# Mutating a helical minibinder against a DUF538 protein

The starting design was a 92-residue minibinder with three helices, and the modelling could not say with confidence how it sat on its target, a DUF538 domain-containing protein from flowering plants (Mesangiospermae).

Target sequence: MSQQVIANHRENAEVYTDPVVCKQKSLELLKEINMPNGLLPLEDIVEVGRNPETGFVWLKQNKAKEHKFKKIGKLVWYDTEVTAFVEDRRMKKLTGVKSKEILIWVTLSDITISDPESKKISFGTPTGLSRSFPVSAFEEEEEEEKEEKEEEKK

Starting design: SEEDQIEQLELIIQALKIKIEQVEEVLERGGREEGEELMEKIEDELDDAFEEYVEEKEEEGEDEEFEIFIRIIEMIIEVFKAVLKEIVKSYQ

Structure prediction before any mutation:
């Protein structure tokens, strides 16, 4: 399924396969669309593609990953292929991402920051249900408390 | 918060409806035995997830409102299981 959509958008796309470059490009993408830098915490990215004409992006990794966003206690699952159509502050028709809602994994299809001043980011399902969280919950978490305070002087 | 809990319940109910559709599809393509197998797997997964959730929240020291929320979730699971069993049972 996603491989066919990726193939359809590969022409005229920027495609990267070096793991270091892939991680860098994923972070550049998030910054360009004004999304928090920890939104896609994928570490083993083996391919990143972006079609500037259609807004289609894809990220491939060797194996699916579960990531816990500590500030909100939310467990999110990222498949081996994550795809979306991106705009400023929005990822549409998202595939390959699920969140654990108490009992069950729920497919996510949209990520949106409607009002940047609200500091809220919303995750929507294919049926139109959504939940909102502080944007700060999706900013880098690996530098635990010791060094983060010193870096905020900029 | 109560608003956050309502949003979570809505998402759970929607996801459970999708699970019903999945069982119905398996029944149609693979018959009763395959449908029962999927049903039992789903029920086991829900029971395990519910137990895990309750254990996590007990560590947070929840109160009376949490107990009510847990009972609501438990009732939703029981209703879902009953509905799913009837769908599989009525398949002929």

Every structure and outcome described here came from prediction, and none was measured. Each mutant was made from the baseline, meaning the best design so far, and compared with it. Mutations always refer to binder residues.

Mutant 1. With A15→V + F50→A + E52→D, computed binding went down. These mutations enlarged a small side chain in helix 1, while removing an aromatic ring and shortening an acidic side chain in helix 2. Neither design had a reliable pose, so no contact could explain the decline.

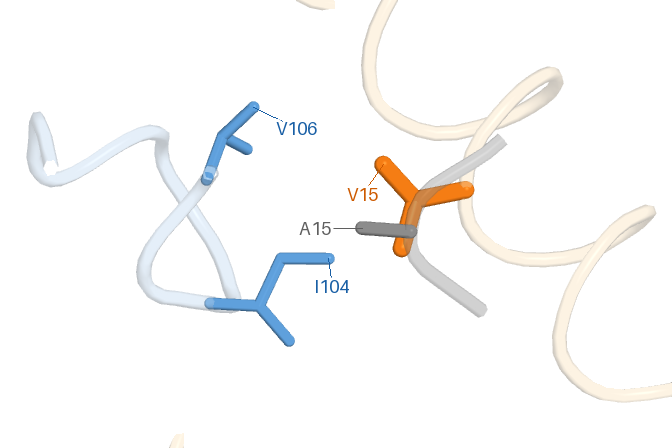
A15→V near target I104 and V106, with the old side chain in gray, the new one in orange and target residues in blue. Only one of the repeated predictions is pictured each time, with dashes for its possible hydrogen bonds; the text follows the consensus of the predictions, so the two can differ.

Mutant 2. L11→R lowered computed binding. A hydrophobic leucine in helix 1 became a long, positively charged arginine. The position may have preferred a nonpolar side chain, but with the binder's placement uncertain before and after, that inference rested on chemistry alone.

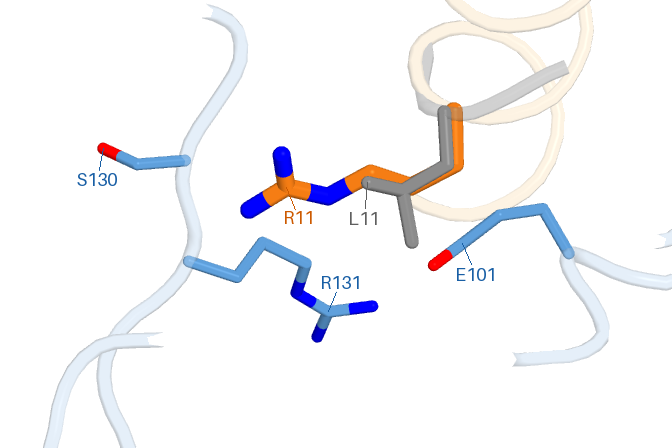
L11→R near target E101, S130 and R131, with the old binder laid onto the new pose.

Mutant 3. E7→M + Q8→K + A15→V sent computed binding down. Helix 1 lost a negative charge, gained a positive one and took on a branched valine. No dependable pose emerged, and the effects of the three mutations could not be separated.

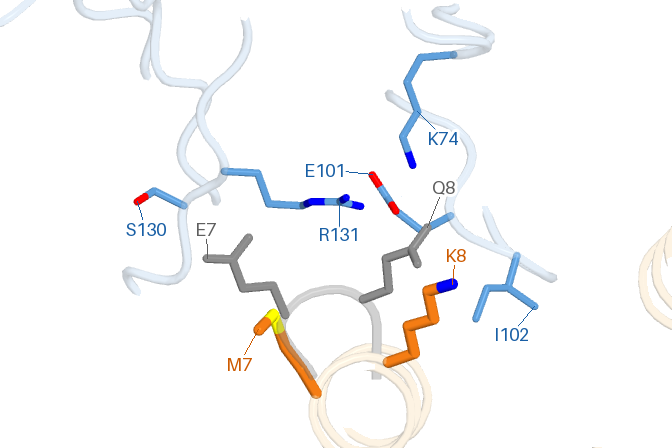
Q8→K and E7→M with target K74, E101, I102, S130 and R131.

Mutant 4. After Y53→F + E55→A + I76→L, computed binding was about the same. Helix 2 gave up a hydroxyl group and a negative charge, and helix 3 exchanged one aliphatic side chain for another. There was still no trustworthy interface to inspect, and the starting design remained the baseline.

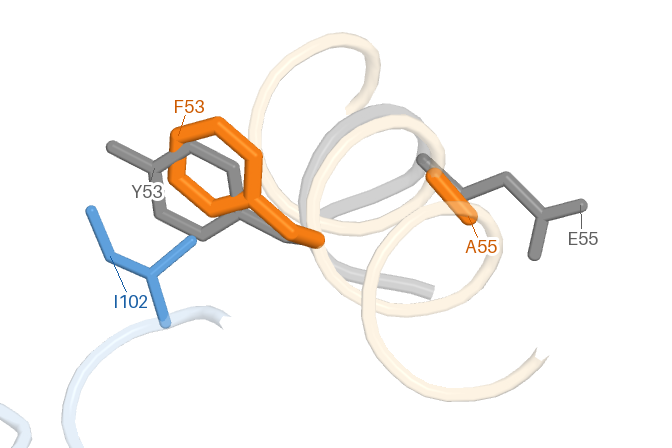
Y53→F and E55→A with target I102.

Mutant 5. For L11→D + L16→M, computed binding fell. Both mutations lay in helix 1, and the pose stayed unresolved. Charges of either sign at position 11 had now accompanied a decline, which suggested a nonpolar preference, although the methionine could also have contributed.

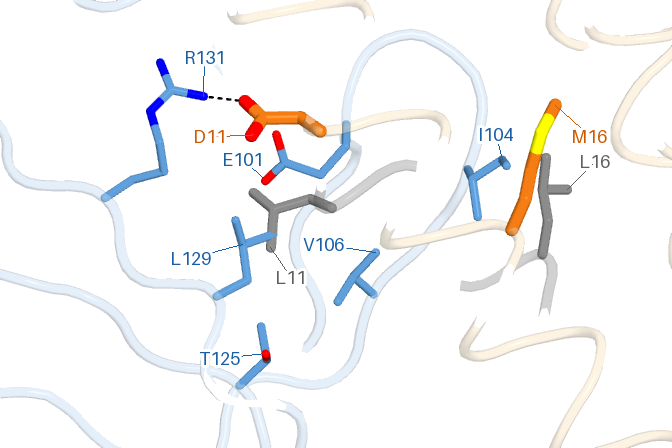
L11→D and L16→M with target E101, I104, V106, T125, L129 and R131.

Mutant 6. Q8→T raised computed binding. For the first time the binder took up a well-defined position, with T8 in helix 1 resting against the target's loop residue I102 and hydrogen bonding to its strand residue R131. Threonine carries a methyl and a hydroxyl close to the backbone, which plausibly suited a spot between a hydrophobic and a charged neighbour better than the long, flexible glutamine did. This mutant became the baseline.

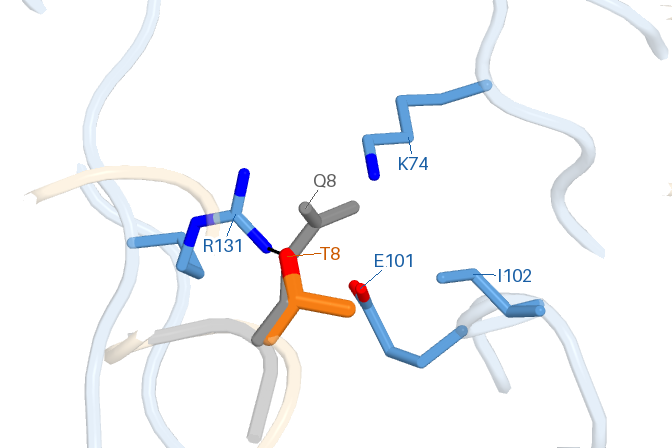
Q8→T with target K74, E101, I102 and R131.

Mutant 7. I12→H + I77→Y brought computed binding down. In the baseline, I12 in helix 1 had lain against target E101 and I102, and I77 in helix 3 against target L103. The mutant could no longer be placed reliably. Its bulkier, more polar rings may have fitted poorly around this hydrophobic loop, but either mutation could have been responsible.

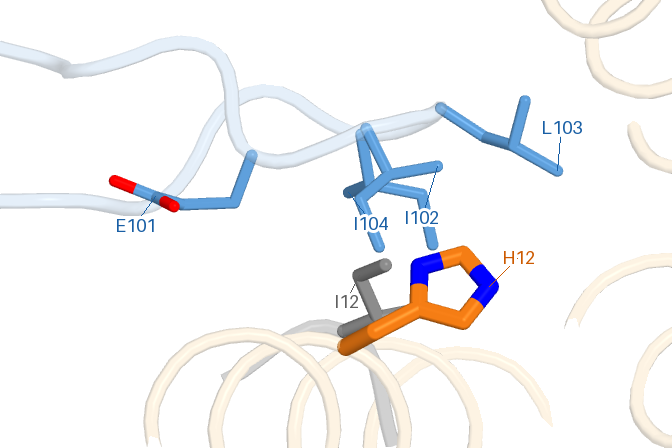
I12→H with target E101, I102, L103 and I104.

Mutant 8. With E43→N + I77→K, computed binding went up sharply. Position 43 in helix 2 had no consistent target contact before or after. K77 packed against target L103 as the isoleucine had, presumably through the hydrocarbon part of its side chain, and binder I12 gained a contact with that same leucine. These modest changes did not fully explain so large a rise, and neither mutation was tested alone. Both were carried forward alongside T8.

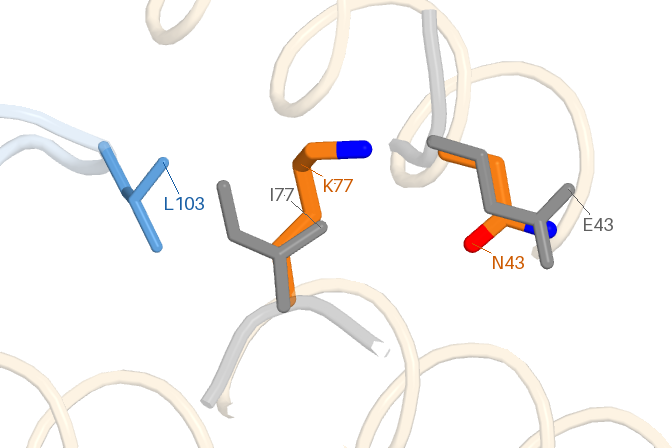
I77→K and E43→N with target L103.

Mutant 9. A49→L + E56→K + K77→Q drove computed binding far down, and the pose became uncertain. Binder A49 in helix 2 and K77 in helix 3 had both met target L103, while binder E56 had just grazed target K68. Leucine might have crowded the loop, the new lysine might have repelled target K68, or glutamine might have packed less well. The baseline stayed as it was.

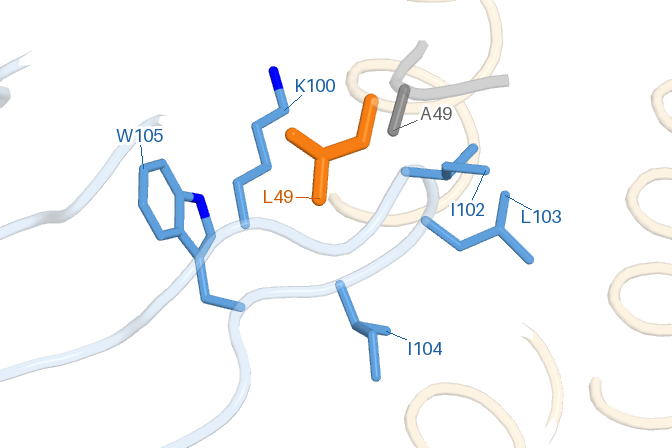
A49→L with target K100, I102, L103, I104 and W105.

Mutant 10. E7→L + A15→G + L46→M lifted computed binding. In helix 1, E7 had formed a salt bridge with target R131, whereas L7 packed against both L129 and R131 of the target. Other contacts loosened: G15 only brushed target I104, where alanine had packed, and M46 in helix 2 traded leucine's packing on target L103 for glancing contact with L103 and I104. Binder L11, I12 and K19 also lost contacts with target R131, L103 and I104, respectively. Nonpolar cover over the strand may have outweighed these losses, though L7 could not be credited alone. All three mutations entered the baseline.

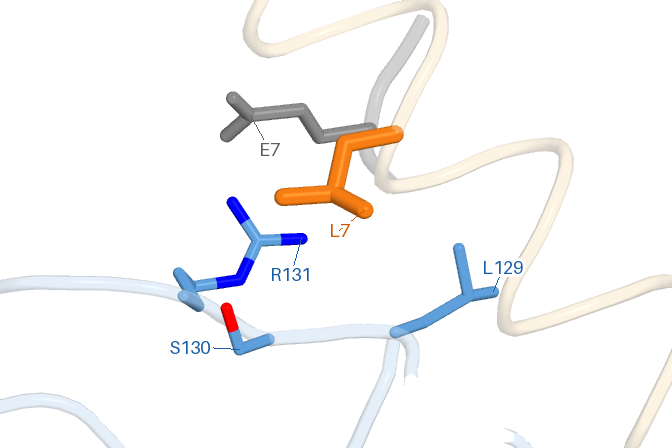
E7→L with target L129, S130 and R131.

Mutant 11. L84→F caused a steep drop in computed binding. Neither side chain at this helix 3 position made lasting contact with the target, yet the interface rearranged. Binder T8, L11 and I12 lost their packing on target I102, L129 and E101, respectively, while binder L16 reached target L103 and binder A49 and F50 reached target I102. The larger ring may have altered how the helices fitted together, shifting the binding face from a distance.

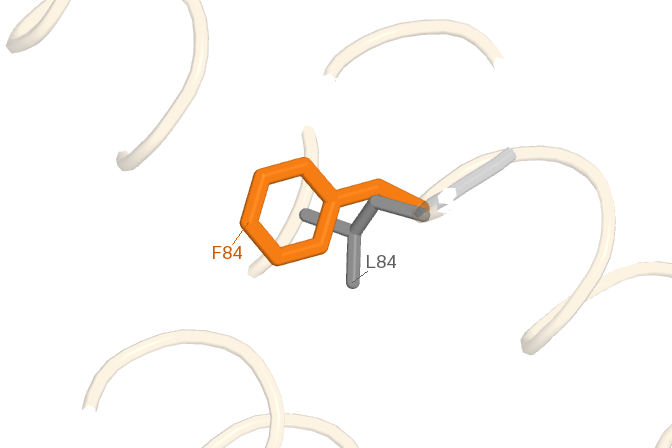
L84→F with the old binder laid onto the new pose and no target residue close enough to draw.

Mutant 12. Under L11→I + F69→I + K77→F, computed binding went down heavily. L11 had spanned target E101, V106 and L129, but isoleucine kept only E101. In helix 3, I69 lost the phenylalanine's contact with target I102, and F77 met target I102 instead of L103. Binder L16 gained target L103, but binder T8 and I12 lost packing, and binder Q14 lost its hydrogen bond to target T127. All three new residues were hydrophobic, suggesting that shape mattered as well as nonpolar character.

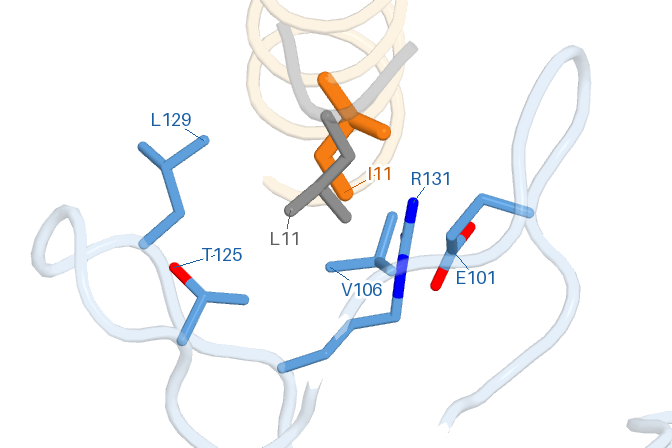
L11→I with target E101, V106, T125, L129 and R131.

Mutant 13. E10→R + I18→Q + E21→A left computed binding essentially level. Among these helix 1 positions, R10 packed against target L129, which glutamate had only skimmed, Q18 gained a faint contact with target T107, and position 21 still had no regular partner. Binder L11 and M46 gained packing on target R131 and I104, respectively, while binder Q14 lost it on target L129. The added contacts brought no clear predicted benefit, and the mutations were not kept.

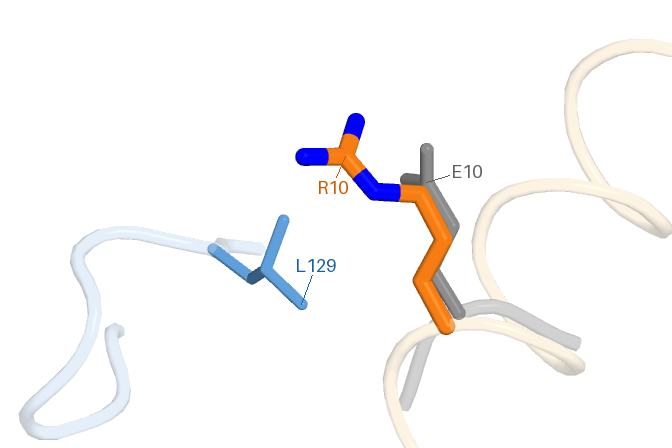
E10→R with target L129.

Mutant 14. With Y53→R + E56→M, computed binding fell a long way. In helix 2, Y53 had packed against target I102, and E56 had formed a salt bridge with target K68 in this baseline. The mutant had no reliable pose. Removing an aromatic contact and an acidic partner, while adding positive charge near a target lysine, offered a likely explanation, though each mutation's share was unknown.

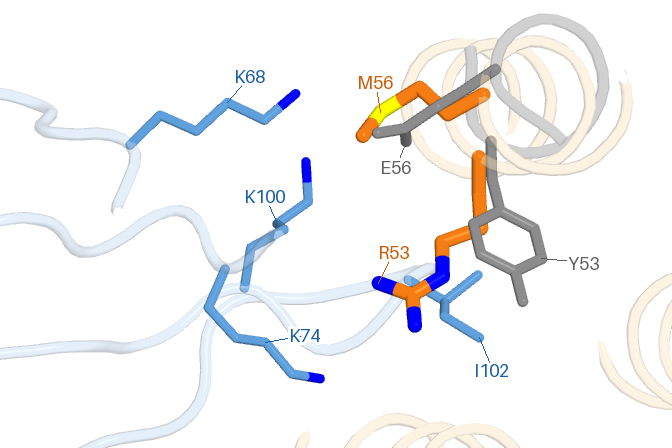
Y53→R and E56→M with target K68, K74, K100 and I102, the mutant laid onto the earlier design's pose.

Mutant 15. L11→F + A49→G + F50→L made little difference to computed binding. F11 kept leucine's contacts with target E101 and L129, lost V106, and reached T125, S130 and R131. In helix 2, packing on target L103 gave way to marginal contacts, G49 with target K100 and I102, and L50 with target I102 and L103. Binder D4 gained a backbone hydrogen bond to target R131, and binder I12 and E45 gained packing, but binder Q14 let go of target T127. Gains and losses may have cancelled, and the baseline was retained.

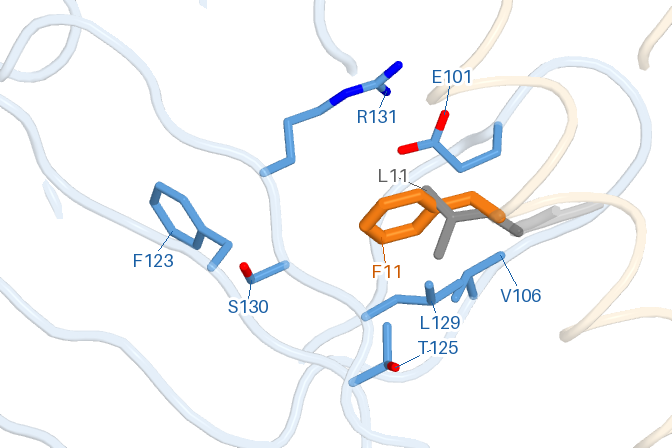
L11→F with target E101, V106, F123, T125, L129, S130 and R131.

The best design overall was mutant 10, which carried E7→L + Q8→T + A15→G + E43→N + L46→M + I77→K. Its computed binding was far above that of the starting design, and its interface was predicted with confidence.

Final design: SEEDQILTLELIIQGLKIKIEQVEEVLERGGREEGEELMEKINDEMDDAFEEYVEEKEEEGEDEEFEIFIRIIEMIKEVFKAVLKEIVKSYQ

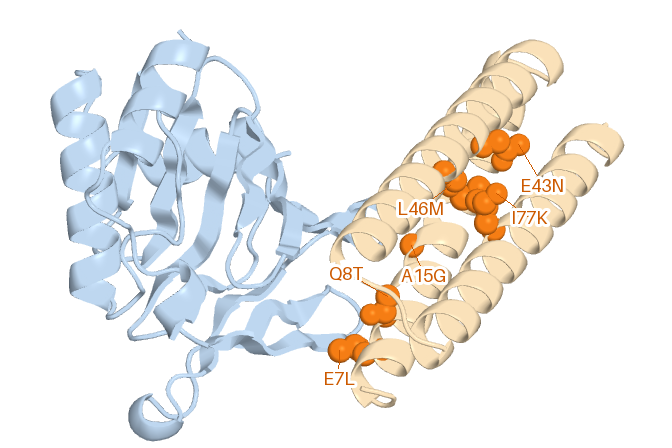
The final complex, with the target in pale blue, the binder in pale orange and side chains that differ from the start as orange spheres.

For this target, the predictions favored a binder that surrounded the hydrophobic loop residues I102 and L103 with nonpolar surface. Binder T8, I12, I73 and the aromatic Y53 and F69 met target I102. Target L103 was met by the binder's small A49, aromatic F50, aliphatic I73 and long K77.

Along the target's strands, the favored design placed leucines at binder positions 7 and 11 over target L129, with phenylalanine tolerated at 11 in one combination. Polar contacts completed the interface: binder D4 and E56 formed salt bridges with target R131 and K68, respectively, and binder Q14 hydrogen bonded to target T127. Threonine at position 8, which both packed on the loop and hydrogen bonded to target R131, was the only mutation shown to raise computed binding on its own.

The predictions disfavored arginine at binder position 11 and phenylalanine at 84, even though the latter lay outside the interface. Less directly, the combined mutants argued against aspartate or isoleucine at 11, histidine at 12, extra bulk at 49, aromatic rings or glutamine at 77, and giving up the rings at 53 and 69 or the acid at 56.